Editing a nanobody against a bacterial DUF985 protein

The starting design, a 125-residue nanobody, sat against a bacterial DUF985 domain-containing protein with all three of its CDR loops engaged. The structures were computed, and every statement about binding came from a prediction of the interface rather than a measurement.

Target: MTGAGESEAARLIADLALAPHPEGGWYRETWRADAADGARPSGTAILFLLEEGQRSHWHRVDATEIWLWHAGSPLRLSVAGGDGGEDDAGEEVREVRLGGDLLAGEIPQYVIAPHRWQAAAADRGWALVSCVVSPGFRFEGFELAPPGWSPDGA

Starting nanobody: QVQLVESGGGSVQAGGSLRLSCAASGQTLRYWPMGWFRQAPGKEREGVAALYADDGKTYYADSVKGRFTVSLDNAKNTVYLQMNSLKPEDTALYYCAAISPAYGDLFSLDNVAYWGQGTQVTVSA

Co-folded model of the target and the binder:
């Protein structure tokens, strides 16, 4: 965390009541669809913030995940395995710059298929996004990679 | 909100063994990277061992490899540190930690989301 940007991110973390996430970063679940007992909700949403220099460590979920950029600096989102299917080995990593400068090629929204390894880095400053998961997020479907692991061996 | 409570510390002679426990409340530990850190008198707090619950991968500081073993009991929501072949230089306050791996170094103190209060280990010559 840089001294210059410290107060903005810290203020947002407090004002939005965000807590640490096991993948890295700060979050709060803002919505979980109603469902009958035992049924999986149709969707969930969180606010998610990374401070400058922080990352969301490589993880995957058993559902579609949508990243939606809201504020701050552009966020570097990395996804393994191309356009489809599960990928457990040496597959190409695709990077996307999630942000608000559409004329500079940043995109405000990105959809990740189930079971894809994903990671994010706030290398230009703090970033605030939403992450929507459909069907709804459950920790039973969440997998965090070991430290230092990456899908392409880098 | 995660609360971590360590136990199992005490005094032991060099060559002995101790088993530390860290019981969690508030959230299940199985989804969190968990670690043990220690602070010897006059020294900075340092990482000792860490565990990722989903795949059982464990990581150790070089000074404790082969002597210490970290493990998780999901049913009891408890992390353990088995310390064998203890040396006087292992004397320290030992802390359990839940890790949010936002930075690259697993043992960075900046990665610790929740700390326990610590349990003292004293190893006499």
């Amino acid at each position: 965390m840089t001294g210059a940007g410290e107060s903005e991110a810290a203020r947002l973390i407090a004002d939005l009541a965000l807590a640490p996430h096991p993948e890295g970063g700060w979050y709060r679940e803002t919505w979980r669809a109603d469902a009958a007992d035992g049924a999986r909700p149709s969707g969930t949403a969180i606010l998610f913030l990374l401070e400058e220099g922080q990352r969301s460590h490589w993880h995957r979920v058993d559902a579609t995940e949508i990243w939606l950029w809201h504020a701050g600096s552009p966020l570097r989102l990395s996804v393994a395995g191309g356009d489809g299917g599960e990928d457990d080995a040496g597959e190409e990593v695709r990077e996307v710059r999630l942000g608000g400068d559409l004329l500079a090629g940043e995109i405000p929204q990105y959809v990740i298929a189930p079971h894809r390894w994903q990671a994010a880095a706030a290398d230009r400053g703090w970033a605030l996004v939403s992450c929507v998961v459909s069907p709804g997020f459950r920790f039973e479907g969440f997998e965090l990679a070991p430290p230092g692991w990456s899908p392409d061996g880098a | 909100q995660v609360q971590l409570v360590e136990s199992g510390g005490g005094s032991v002679q060099a060559g002995g063994s101790l088993r530390l426990s860290c019981a969690a409340s508030g959230q299940t530990l199985r989804y969190w990277p968990m670690g043990w850190f220690r602070q010897a008198p006059g020294k900075e707090r340092e990482g000792v061992a860490a565990l990722y619950a989903d795949d059982g991968k464990t990581y150790y500081a070089d000074s404790v490899k082969g002597r210490f073993t970290v493990s998780l009991d999901n049913a009891k929501n408890t992390v353990y540190l088995q310390m064998n072949s203890l040396k006087p230089e292992d004397t320290a306050l030992y802390y359990c930690a839940a890790i949010s791996p936002a930075y690259g170094d697993l043992f960075s103190l900046d990665n610790v989301a929740y700390w326990g209060q610590g349990t003292q280990v004293t190893v006499s010559a």

Numbering runs sequentially along each chain, without an antibody scheme. In CDR1, Trp32 lay over target Pro20, His21 and Pro22, while CDR2 covered the target's Leu144–Pro147 stretch. CDR3 ran between them, hydrogen-bonding to the backbone of target His21 and Arg55. Each trial edited the best nanobody so far, called the parent sequence, and was compared with it.

1. Asp55→Arg replaced a CDR2 residue that only grazed target Pro146. The calculation strongly disfavored it. The variant could not be placed reliably on the target; possibly a long, positive side chain fitted poorly at this rim.

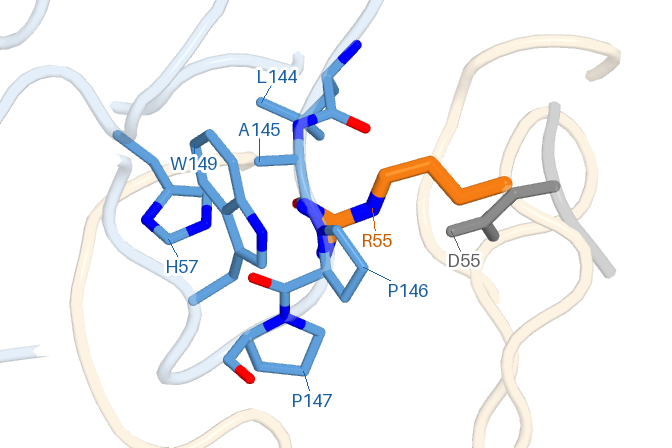
Asp55→Arg overlaid on the parent pose near target Pro146, with the old side chain gray, the new one orange and target residues blue. In every panel, a dashed line is a polar contact in that particular model; some don't hold up in repeat predictions, and the text doesn't count them.

2. Tyr52→Phe removed the hydroxyl from a CDR2 ring resting on target Leu144, Ala145, Pro146 and Pro147. This was expected to enhance affinity, and the variant became the parent sequence. Phenylalanine touched the same residues, so the contacts alone did not explain the gain, but a wholly nonpolar ring may have suited this hydrophobic patch better.

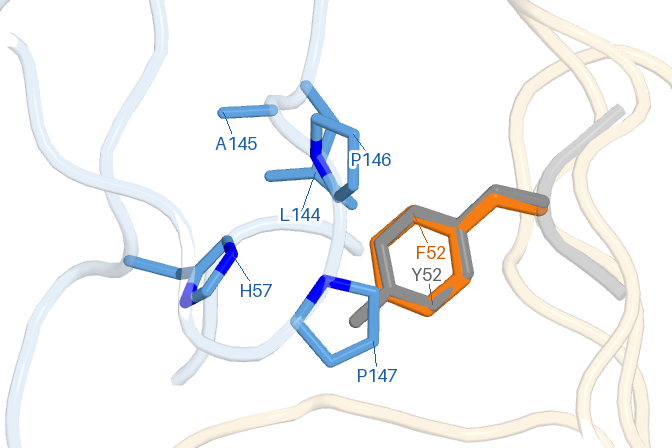
Tyr52→Phe against target Leu144 through Pro147.

3. Ala102→Leu enlarged a CDR3 residue that touched target Gly24 and Gln54 and shared a main-chain hydrogen bond with target Arg55. By the model, the variant was much less likely to bind. No dependable complex emerged. With the two backbones so close, there was probably little room beyond a methyl group.

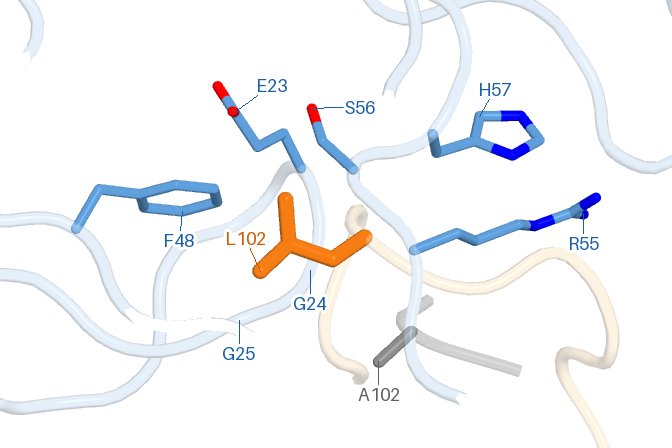
Ala102→Leu overlaid on the parent pose near target Gly24 and Arg55.

4. Asp54→Trp/Tyr59→Phe/Tyr103→Trp altered CDR2 and CDR3 together. Asp54 had touched target Glu143 and hydrogen-bonded to the backbone of target Leu144; Tyr59 had met target Pro147, and Tyr103 target Gly53 and Gln54. The set was expected to reduce affinity. Phe59 added target Pro146 and Trp103 kept the old partners, while Trp54 leaned on Leu144 without the hydrogen bond. Losing that bond may have mattered, though no edit was tested alone.

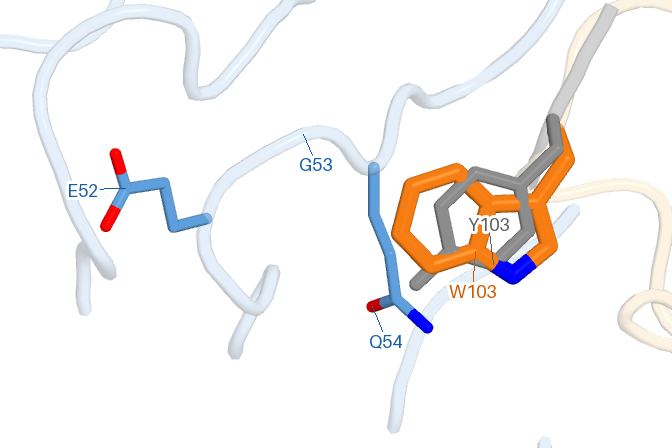
Tyr103→Trp beside target Glu52, Gly53 and Gln54.

5. Ser100→Asn/Tyr103→Arg changed the CDR3 serine bonded to the backbone of target His21 and the ring lying over target Gly53 and Gln54. The pair was heavily disfavored by the calculation, and its position on the target was uncertain. Asparagine may have been too long for serine's bond, or arginine unwelcome near target Arg55.

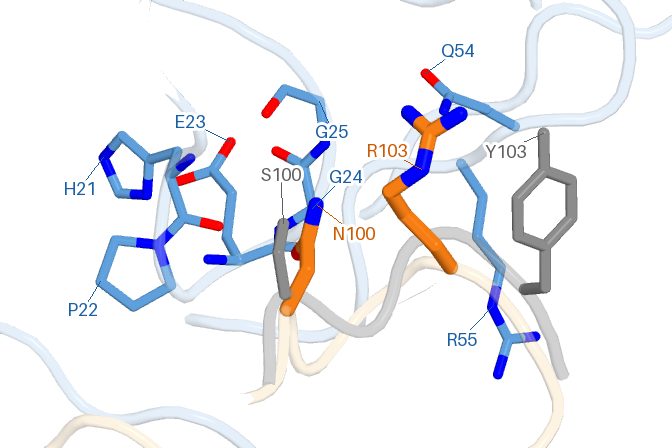
Ser100→Asn/Tyr103→Arg overlaid on the parent pose near target His21, Gln54 and Arg55.

6. Ala102→Ile put a β-branched side chain on the alanine tucked against target Gly24, Gln54 and Arg55. A large reduction in affinity was expected. As with leucine, the model found no trustworthy arrangement, which strengthened the inference that this space was tight.

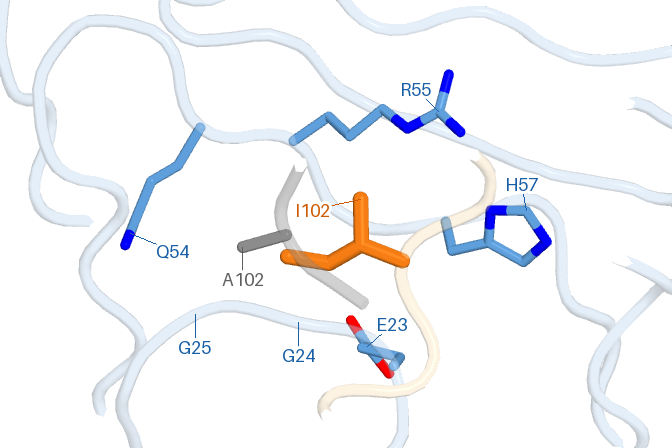
Ala102→Ile overlaid on the parent pose near target Gly24, Gln54 and Arg55.

7. Tyr31→Leu/Pro101→Thr replaced a CDR1 ring touching target Phe139 and Glu140 and a CDR3 proline touching target Glu23 and His57. The model made this variant far less likely to bind. Leu31 kept only Phe139, while Thr101 stayed against His57 and gained hydrogen bonds to target Pro22, Glu23 and Arg55. Elsewhere, binder Lys57 left target Pro146 and binder Tyr103 left target Gly53. The extra bonds may not have repaid the cost of burying a polar side chain.

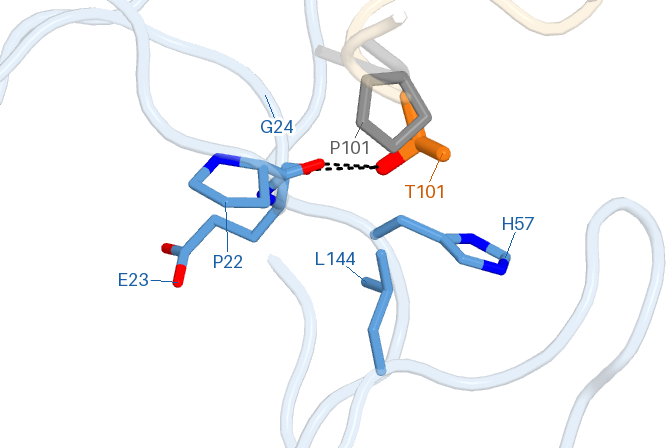
Pro101→Thr among target Pro22, Glu23, His57 and Leu144.

8. Tyr31→Asn/Pro33→Val changed two CDR1 residues, the first lying against target Phe139 and Glu140, the second against target Leu144. Affinity was expected to fall sharply. There was no reliable complex to inspect, but a polar amide may have been a poor partner for Phe139, or the loop may have needed proline's stiffness.

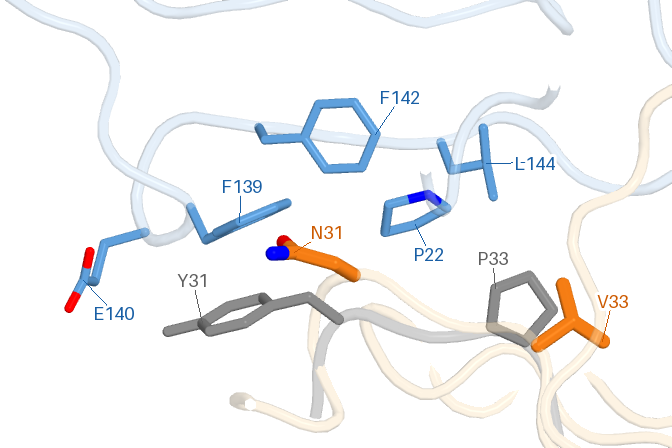
Tyr31→Asn/Pro33→Val overlaid on the parent pose near target Phe139 and Leu144.

9. Phe52→Leu exchanged the ring covering target Leu144 through Pro147 for an aliphatic side chain. The calculation disfavored this by a wide margin and could not settle the nanobody's position. Hydrophobicity alone seemed insufficient, perhaps because prolines stack well against a flat aromatic face.

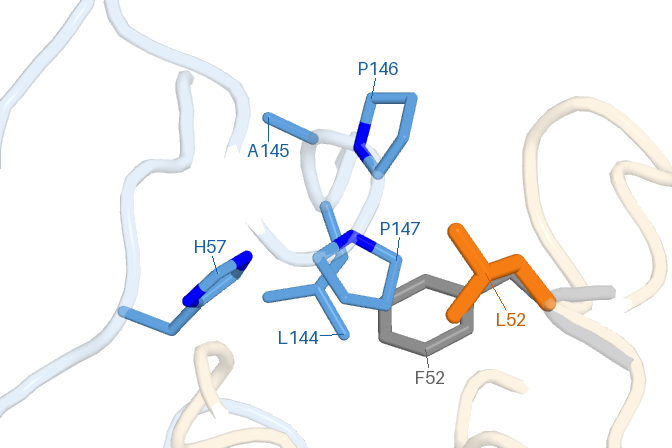
Phe52→Leu overlaid on the parent pose beside target Leu144 through Pro147.

10. Tyr31→Ile/Asp54→Asn/Gly104→Asn edited each CDR. Tyr31 had touched target Phe139 and Glu140, Asp54 had met target Glu143 and bonded to the backbone of target Leu144, and Gly104 had brushed target Arg55. The variant was more likely to bind, by the model, and became the parent sequence. Ile31 bridged target Pro22 and Phe139, Asn54 kept the backbone bond, and Asn104 hydrogen-bonded to Arg55. Binder Pro101 also gained contacts with Arg55 and Leu144, and binder Arg30 bonded to the Phe139 backbone. Removing a negative charge beside Glu143 could have helped, as could the new bonds, but the credit could not be divided.

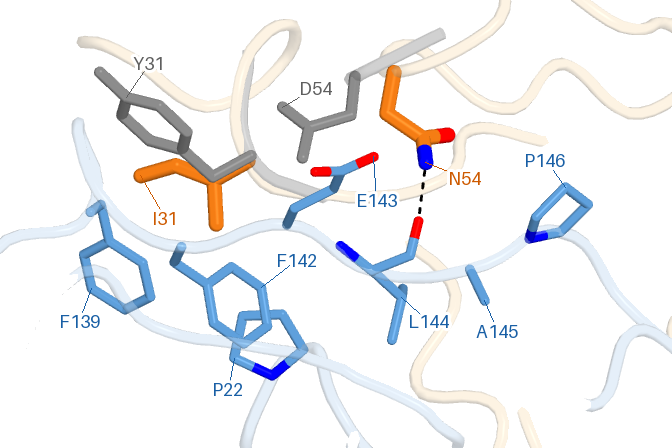
Tyr31→Ile/Asp54→Asn near target Pro22, Phe139, Glu143 and Leu144.

11. Ile31→Leu/Pro101→Leu replaced the isoleucine on target Pro22 and Phe139 and the proline that met target Glu23, Arg55, His57 and Leu144. The calculation favored the pair, which was carried forward as the parent sequence. Leu31 touched only Phe139, and hydrogen bonds from binder Arg30 to Phe139 and binder Tyr103 to target Gln54 disappeared. Leu101, however, kept the Arg55 bond, added a main-chain bond to Pro22 and reached across target His57, Leu144 and Pro147. Leucine supplies the backbone NH that proline lacks and, unlike threonine, a sizeable nonpolar side chain. That plausibly explained the gain, though the edit was not isolated.

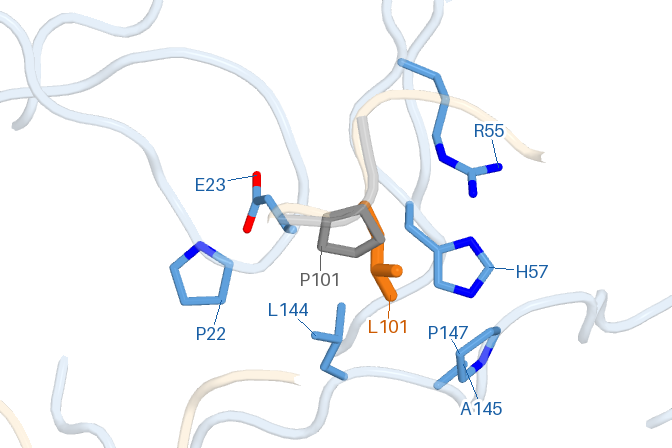
Pro101→Leu among target Pro22, His57, Leu144 and Pro147.

12. Phe52→Tyr/Ser100→Asn/Leu106→Ile altered the ring on target Leu144 through Pro147, the serine now bonded to the backbones of target His21 and Gly24, and a CDR3 leucine on target Pro147. Together they were expected to reduce affinity greatly. Tyr52 kept the ring's contacts and bonded to the Leu144 backbone, and Ile106 stayed on Pro147. Asn100 touched target Pro22 and Gly24 but made neither of serine's bonds. That loss was a likely contributor, alongside the return to the less favored tyrosine.

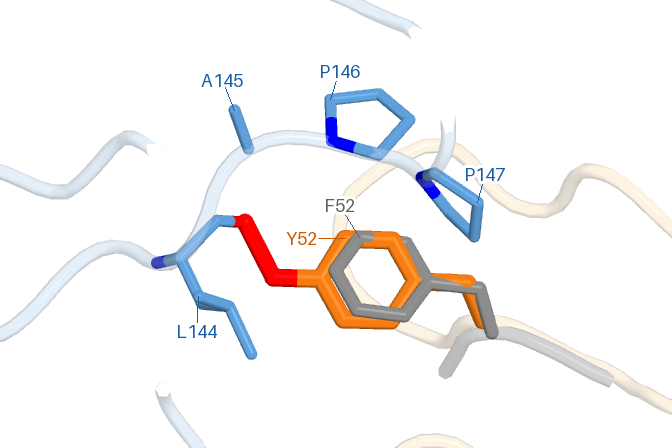
Phe52→Tyr against target Leu144 through Pro147.

13. Leu101→Phe placed a ring where leucine had nestled among target His57, Leu144 and Pro147. Binding became far less likely, by the model. Phe101 retained the main-chain bonds but lost Leu144, while binder Phe52 left target Ala145 and binder Ser100 lost its bond to target Gly24. The rigid ring probably nudged its neighbors out of place.

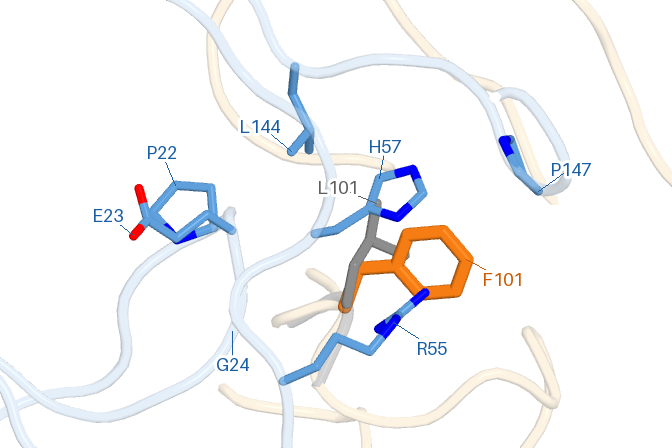
Leu101→Phe among target His57, Leu144 and Pro147.

14. Tyr59→Met/Leu101→Tyr/Tyr103→Asn changed the ring on target Pro147, the leucine among target His57, Leu144 and Pro147, and the tyrosine that covered target Gly53 and Gln54 and bonded through its backbone to target Arg55. The combination was strongly disfavored by the calculation. Met59 made no lasting contact, Tyr101 kept leucine's side-chain partners but lost its bond to Arg55, and Asn103 merely skimmed Arg55. Any of these losses could have contributed.

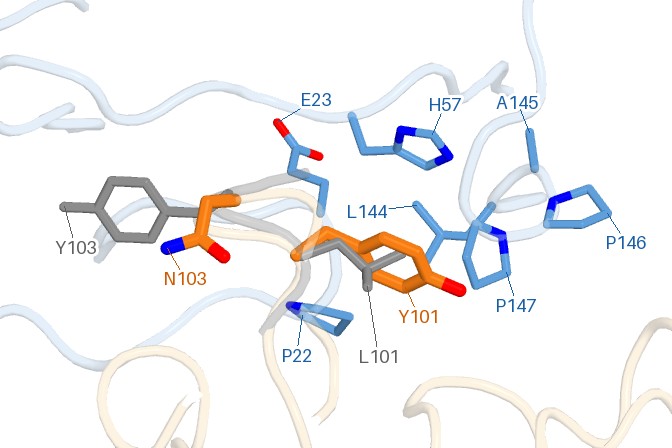
Leu101→Tyr/Tyr103→Asn, shown with target Pro22, His57, Leu144 and Pro147.

15. Leu101→Trp put the largest side chain into leucine's niche between target His57, Leu144 and Pro147. It was expected to reduce affinity substantially. Trp101 additionally reached target Pro146, but its backbone bonded to His57 instead of target Arg55. Binder Phe52 and Ser100 lost the same contacts as with phenylalanine, and binder Tyr114 left target Pro20, again suggesting an overfilled site.

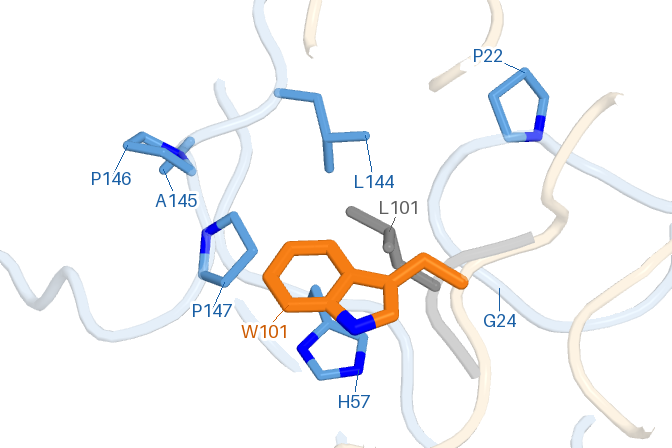
Leu101→Trp among target His57, Leu144, Pro146 and Pro147.

The best design was that of trial 11, which was far more likely to bind than the start, by the model, and had a confidently predicted interface. Its net edits were Tyr31→Leu/Tyr52→Phe/Asp54→Asn/Pro101→Leu/Gly104→Asn.

Final nanobody: QVQLVESGGGSVQAGGSLRLSCAASGQTLRLWPMGWFRQAPGKEREGVAALFANDGKTYYADSVKGRFTVSLDNAKNTVYLQMNSLKPEDTALYYCAAISLAYNDLFSLDNVAYWGQGTQVTVSA

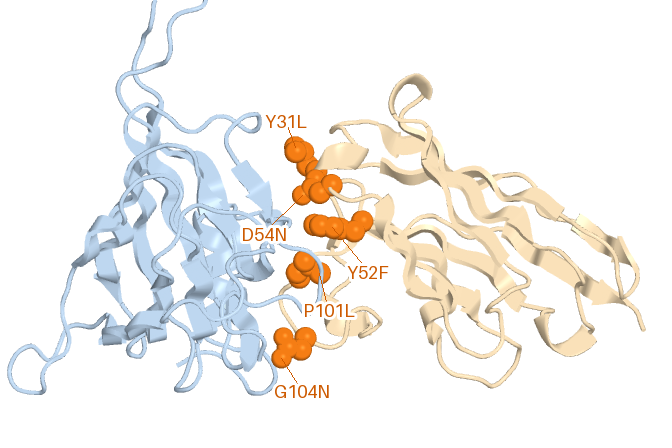
The final complex, with the target pale blue, the nanobody pale orange and side chains that differ from the start as orange spheres.

Against this target, the predictions favored a CDR3 held close by backbone hydrogen bonds: Ser100 bonded to target His21 and Gly24, a medium-sized nonpolar Leu101 against target His57 and Leu144, and a small Ala102 beside target Arg55. They also favored phenylalanine at binder position 52, over target Leu144 through Pro147. With less certainty, they supported an aliphatic residue at binder position 31, neutral hydrogen-bonding amides at 54 and 104, and rings at 59 and 103. Binder Trp32 covered target Pro20 through Pro22 but was never varied. The nanobody changes to avoid were bulk at 102, aromatics at 101, leucine at 52, arginine at 55 and probably asparagine at 100.